Researcher: The target is an SRPBCC domain-containing protein from Pseudomonadota.

Target sequence: MANITHAINISVKIKKAMLAITSLPGLNSWWTTETTGDPAQGGVLAFRFGDHGGPDMSVDKVTESAVIWSCIAGPEEWLGTTIEFSFQVDDRGNTELRFTHRGWAEETPFHYHCSMKWASFLLSLKEYFDLGQGRPFPDDIQINGPTAKKTA

Starting binder: SLRELILEVFLEEARREGNGLSTELLEAFLEAVLGAFDEHENEREAIRAAIRRLNRVYRRHAGDSEEARRFRRFAARFFRALREALARRRRRRR

Backbone model:
Amino acid sequence: MANITHAINISVKIKKAMLAITSLPGLNSWWTTETTGDPAQGGVLAFRFGDHGGPDMSVDKVTESAVIWSCIAGPEEWLGTTIEFSFQVDDRGNTELRFTHRGWAEETPFHYHCSMKWASFLLSLKEYFDLGQGRPFPDDIQINGPTAKKTA
Amino acid sequence: SLRELILEVFLEEARREGNGLSTELLEAFLEAVLGAFDEHENEREAIRAAIRRLNRVYRRHAGDSEEARRFRRFAARFFRALREALARRRRRRR
Repeated sequence: MANITHAINISVKIKKAMLAITSLPGLNSWWTTETTGDPAQGGVLAFRFGDHGGPDMSVDKVTESAVIWSCIAGPEEWLGTTIEFSFQVDDRGNTELRFTHRGWAEETPFHYHCSMKWASFLLSLKEYFDLGQGRPFPDDIQINGPTAKKTA
Repeated sequence: SLRELILEVFLEEARREGNGLSTELLEAFLEAVLGAFDEHENEREAIRAAIRRLNRVYRRHAGDSEEARRFRRFAARFFRALREALARRRRRRR
């Protein structure tokens, strides 16, 4: 079993940072402009990337400082995995985001690709907070890696 | 047993939010989940297989956007509850 883990520090307080994960306008600003659904706990979010499709994520938990999603449709290797966003105050009083995409079966070529794409989209999130503008799909950085296996 | 646990979780969620899904879809849902857990001993692999089977059920049976949203919400609630139930079961063996 393998996980994808990243951490970044951002310039806004946790309450404001959580809005980037818990609202459609927030999600549309850093990950994909093609985000629909319900970001509240118990809801389902749909993320799309043009003609390639994308995942449907169950919003399993929302606290004051954390969000947990689980994948219920999309890339075969994502099915049943979870995505966790966890915010905390760092040693300098800034906000740290710890990101985990948990429960990959193996470190496949697509796993390596998604690790880099997640890093890129988390930097998009950081730019959204620090500069007022992210780089969500379709303006995201292309790394030309392997494509996802056909969705189930 | 694991099958009984799955049935308990399914029936509880069907009581809460199954009213918006046809009996046919609910039966197909349960069949897909039980079949996946019969096929896979590893719980994570069984959950992935269940999700895959349910996506096939969805494509075959769901006719409109409202039913599609109800189906996704039911699936989301079911798997959340199932993961919690499985976690409690693992802790009891300690």

Modeller: All the structures are computed, so every effect on binding is a prediction rather than a measurement.

Researcher: Is predicted binding stronger or weaker with I51V, in the binder's third helix?

Modeller: Much weaker. I51 packs against the target's I72 and L79, whereas the valine mutant has no reliable docked position. Valine is one carbon smaller and may not fill this hydrophobic site.

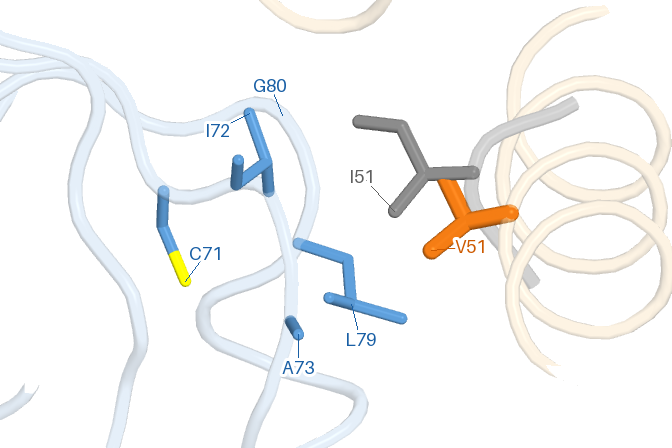
I51V near target C71, I72, A73, L79 and G80, with the old side chain gray, the new one orange and target residues blue. Dashes in these pictures mark polar contacts in a single prediction; only those that persist from model to model count as bonds in the text.

Researcher: Tighter or looser after R72A, in the fourth helix?

Modeller: Far looser, by prediction. The binder's R72 lies against target V44 and forms a salt bridge with D56. Alanine is probably too small to offer anything in their place, and the placement becomes uncertain.

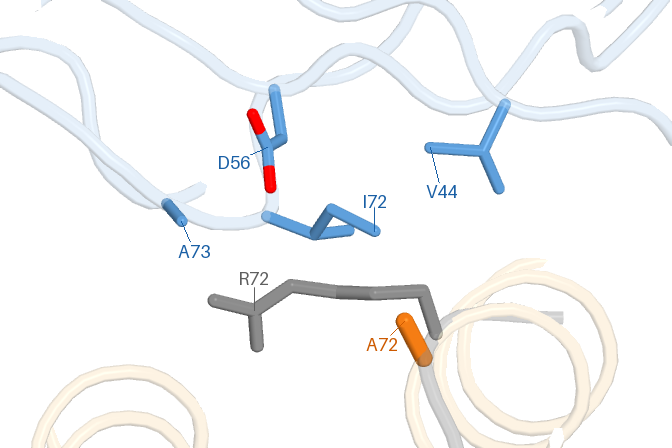
R72A, laid onto the earlier design's pose, with target V44, D56, I72 and A73.

Researcher: Does the I47L mutant hold the target more tightly?

Modeller: Seemingly not; its predicted grip loosens greatly. I47, in the third helix, only grazes target G80, yet leucine leaves no convincing complex. So faint a contact doesn't explain the loss.

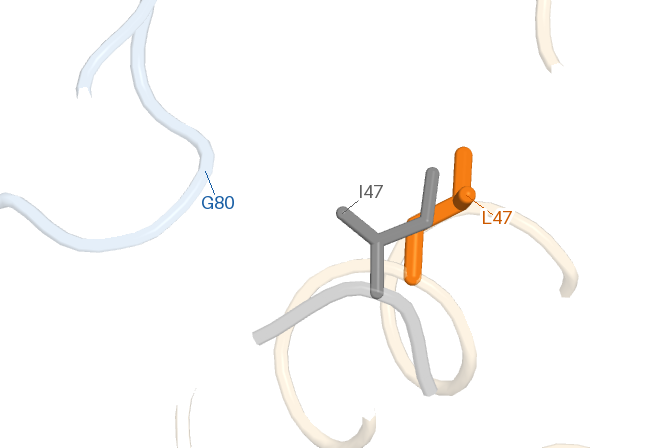
I47L beside target G80.

Researcher: Which word fits R48E, stronger or weaker?

Modeller: Weaker in the model, by a wide margin. The binder's R48 rests on target L79, and with glutamate no dependable pose emerges. A shorter, negative side chain may suit this spot poorly, with target E76 and E77 nearby.

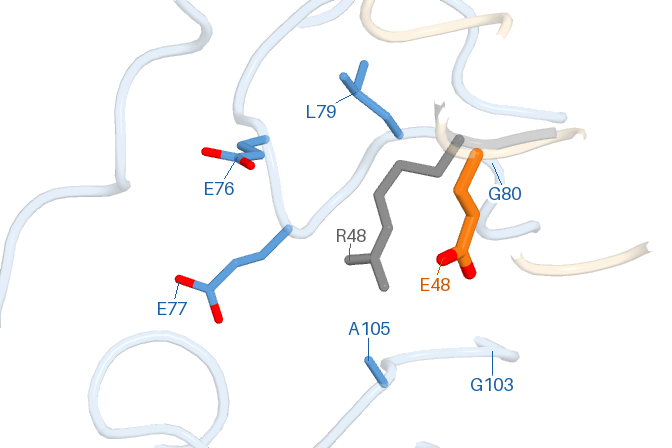
R48E with target E76, E77, L79, G80, G103 and A105.

Researcher: Is binding tighter or looser with R83W?

Modeller: Much looser, as computed. R83, in the fourth helix, hydrogen-bonds to the backbone of target G80. The tryptophan mutant cannot be placed with confidence, perhaps because a rigid, bulky ring is a poor substitute for a flexible cation.

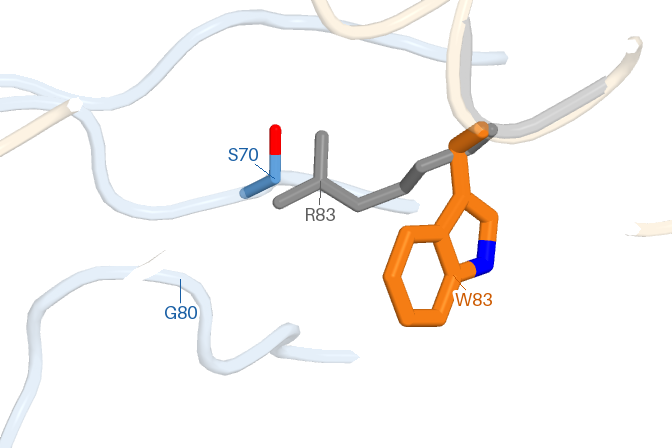
R83W, laid onto the earlier design's pose, with target S70 and G80.

Researcher: Does R83E give a firmer hold?

Modeller: Apparently not; the predicted hold weakens sharply, again without a trustworthy pose. Glutamate reverses the charge and cannot donate a hydrogen bond to target G80, and either could matter. The starting sequence is still the working design.

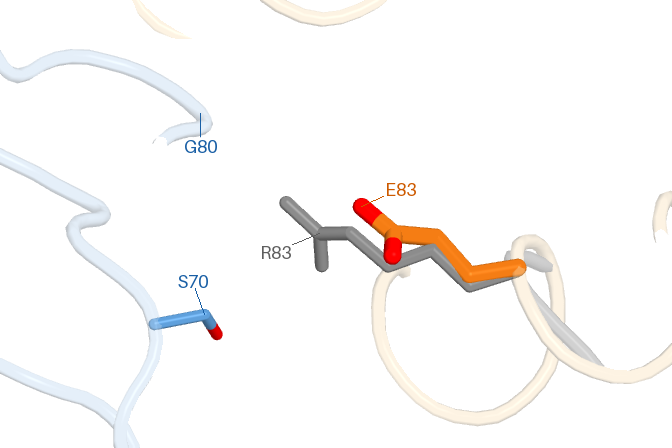
R83E, laid onto the earlier design's pose, with target S70 and G80.

Researcher: Stronger or weaker for I51L?

Modeller: Stronger, the prediction says, and this becomes the working design. Leucine meets the same target residues, I72 and L79. Elsewhere, binder R72 gains packing against target D56, while R83 loses its bond to G80. Leucine has isoleucine's size but branches farther from the backbone, so it may fit better; it also favors helices.

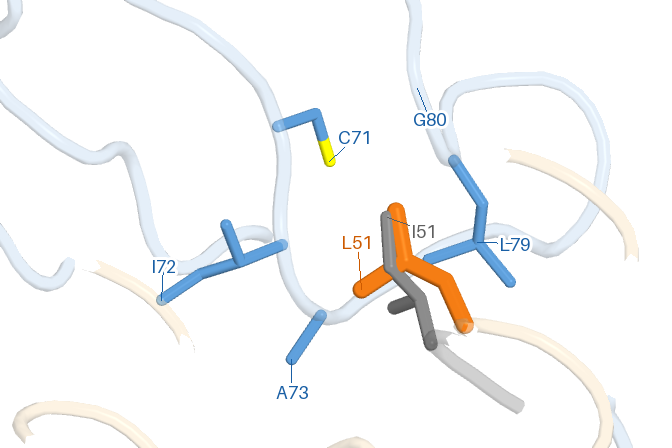
I51L with target C71, I72, A73, L79 and G80.

Researcher: Tighter or looser once E45N is added?

Modeller: Neither, really, in the model, so it is not kept. Neither residue at this third-helix position contacts the target consistently. Binder N55 gains a hydrogen bond to the backbone of target G74 and binder R48 loses one to that of L79, possibly an even trade.

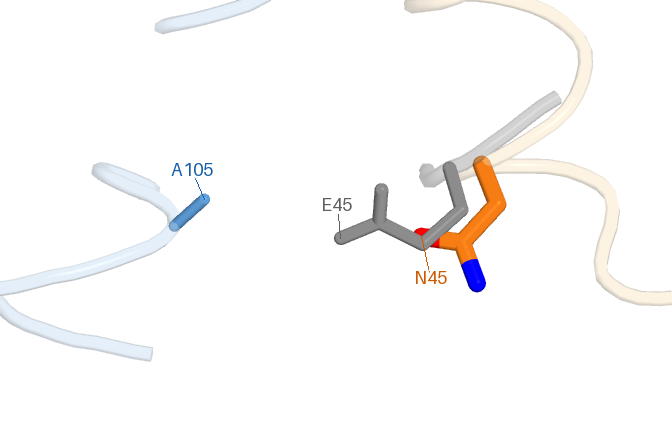
E45N with target A105.

Researcher: Does the R72F mutant grip more tightly?

Modeller: Seemingly not; its predicted grip is similar, and arginine stays. Arginine packs and pairs with target D56, but sits close to the target's own positive R48. Phenylalanine instead lies on target I72 and A73, and binder N55 gains a bond to the I72 backbone. Hydrophobic packing can apparently replace the salt bridge, which alanine was presumably too small to do.

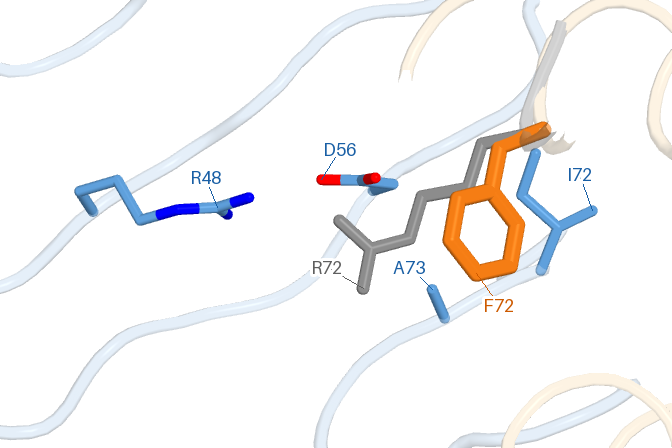
R72F with target R48, D56, I72 and A73.

Researcher: Would you call A76V stronger or weaker?

Modeller: Far weaker, as predicted. A76, in the fourth helix, sits against target S58, and valine touches both S58 and I72. Despite the added contact, its branched side chain may crowd a close approach between helix and strands.

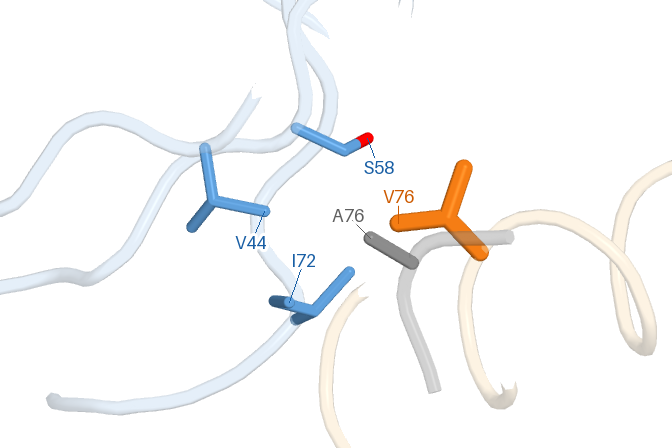
A76V with target V44, S58 and I72.

Researcher: Tighter or looser following A49E?

Modeller: Tighter, by prediction, and it joins I51L in the working design. Neither residue has a lasting target contact. Binder N55 and R83 regain their bonds to the backbones of target I72 and G80, while R72 loses its packing on D56. The effect looks indirect: glutamate might steady the arginine-rich third helix, though the contacts don't establish that.

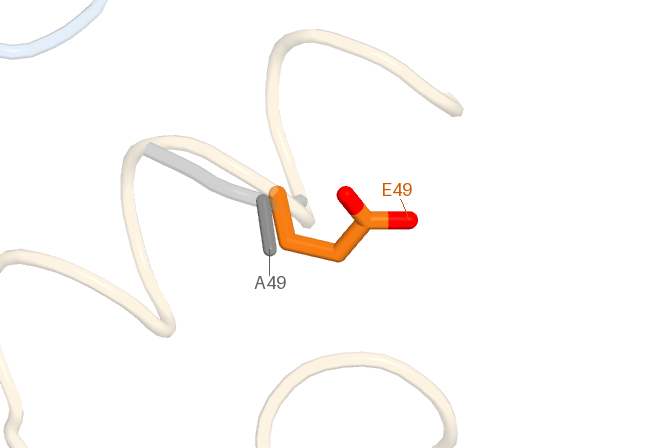
A49E, with no target residue close enough to be drawn.

Researcher: Does R80F hold on more firmly?

Modeller: Apparently not; the modelled hold is much the same. R80, in the fourth helix, packs on target Q41 and D60 and hydrogen-bonds to the D60 backbone. Phenylalanine keeps only the packing on D60, which seems to suffice.

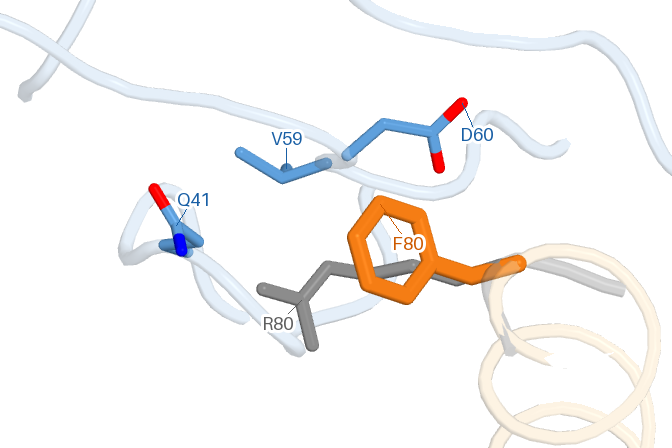
R80F with target Q41, V59 and D60.

Researcher: And R80Y, stronger or weaker?

Modeller: Neither; predicted binding is about equal. Tyrosine also just rests on target D60, its hydroxyl adding no hydrogen bond. Arginine's charge looks dispensable here, but neither ring is carried forward.

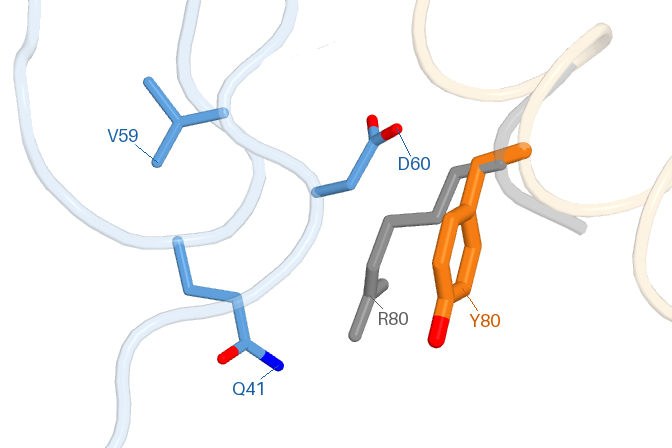
R80Y with target Q41, V59 and D60.

Researcher: Is R52Q tighter or looser?

Modeller: Looser, in the prediction. R52, in the third helix, packs against target E76 and forms a salt bridge with it. Glutamine hydrogen-bonds to E76 and packs on it and L79, while binder N55 loses its bond to target I72. A neutral hydrogen bond apparently cannot replace the charge pair.

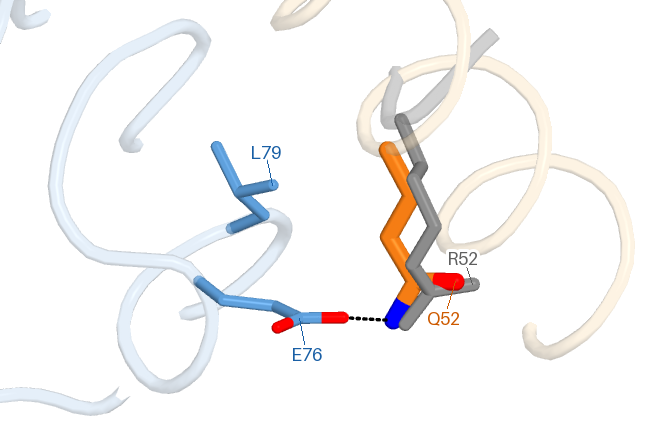
R52Q with target E76 and L79.

Researcher: Does the R83K mutant hold tighter?

Modeller: Seemingly not; its computed grip stays similar, so arginine remains. Lysine loses the bond to target G80 and merely brushes S70. Binder N55 exchanges its bond to target I72 for bonds to T151 and the G74 backbone, plus packing on L79. Given tryptophan and glutamate on the starting design, a flexible positive side chain may matter more than the G80 bond itself.

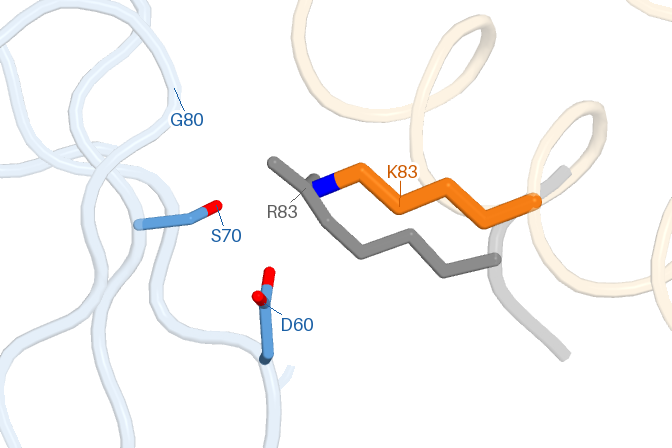
R83K with target D60, S70 and G80.

Researcher: Stronger or weaker with R52K?

Modeller: Neither; the prediction is about level, and the working design stands. Lysine preserves both the packing and the salt bridge with target E76. Set beside glutamine, that suggests the positive charge is what counts.

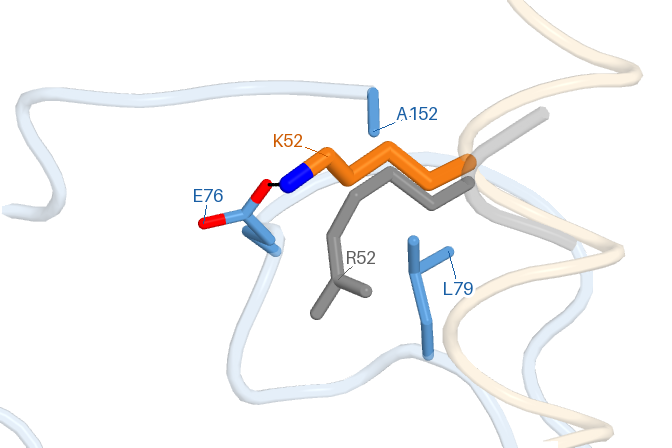
R52K with target E76, L79 and A152.

Researcher: Tighter or looser after R59P?

Modeller: Looser, as modelled. R59 has only a glancing contact with target A152, proline has no steady one, and binder R72 regains packing on target D56. Those small shifts explain little; proline more likely disturbs the third helix, since it lacks a backbone hydrogen to donate.

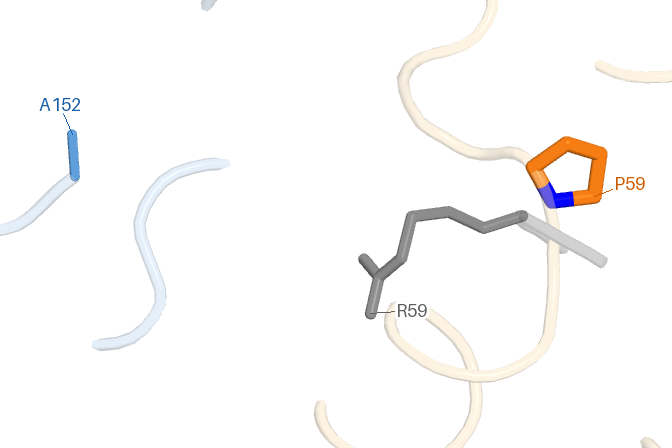
R59P with target A152.

Researcher: Which design comes out best overall?

Modeller: The one carrying I51L and A49E, predicted to bind far better than the start and with a confidently modelled interface.

Its sequence: SLRELILEVFLEEARREGNGLSTELLEAFLEAVLGAFDEHENEREAIREALRRLNRVYRRHAGDSEEARRFRRFAARFFRALREALARRRRRRR

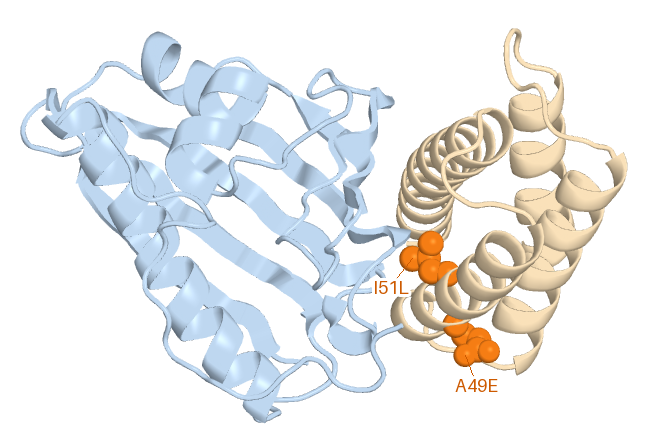
The final complex, with the target pale blue, the binder pale orange and side chains that differ from the start as orange spheres.

Researcher: What does this target want from a binder?

Modeller: The predictions favor a third and fourth helix combining hydrophobic fit with well-placed positive side chains. Binder position 51 prefers leucine against target I72 and L79, and position 76 prefers small alanine against S58. Position 52 wants arginine or lysine for target E76. Binder R48 packs on target L79 and bonds to the backbones of L79 and G103, while position 83, near target G80, takes arginine or lysine.

Position 72 seems to need a large side chain, either arginine for target D56 or phenylalanine for I72 and A73. Position 80 accepts arginine or an aromatic ring against target D60. Binder R44, on target M1 and G103, and N55, on I72 and A73, also contribute contacts, though neither is varied here. Away from the interface, glutamate is favored over alanine at 49.

The predictions argue against valine at 51 or 76, alanine at 72, glutamate at 48 or 83, tryptophan at 83, glutamine at 52, proline at 59 and even the conservative change to leucine at 47.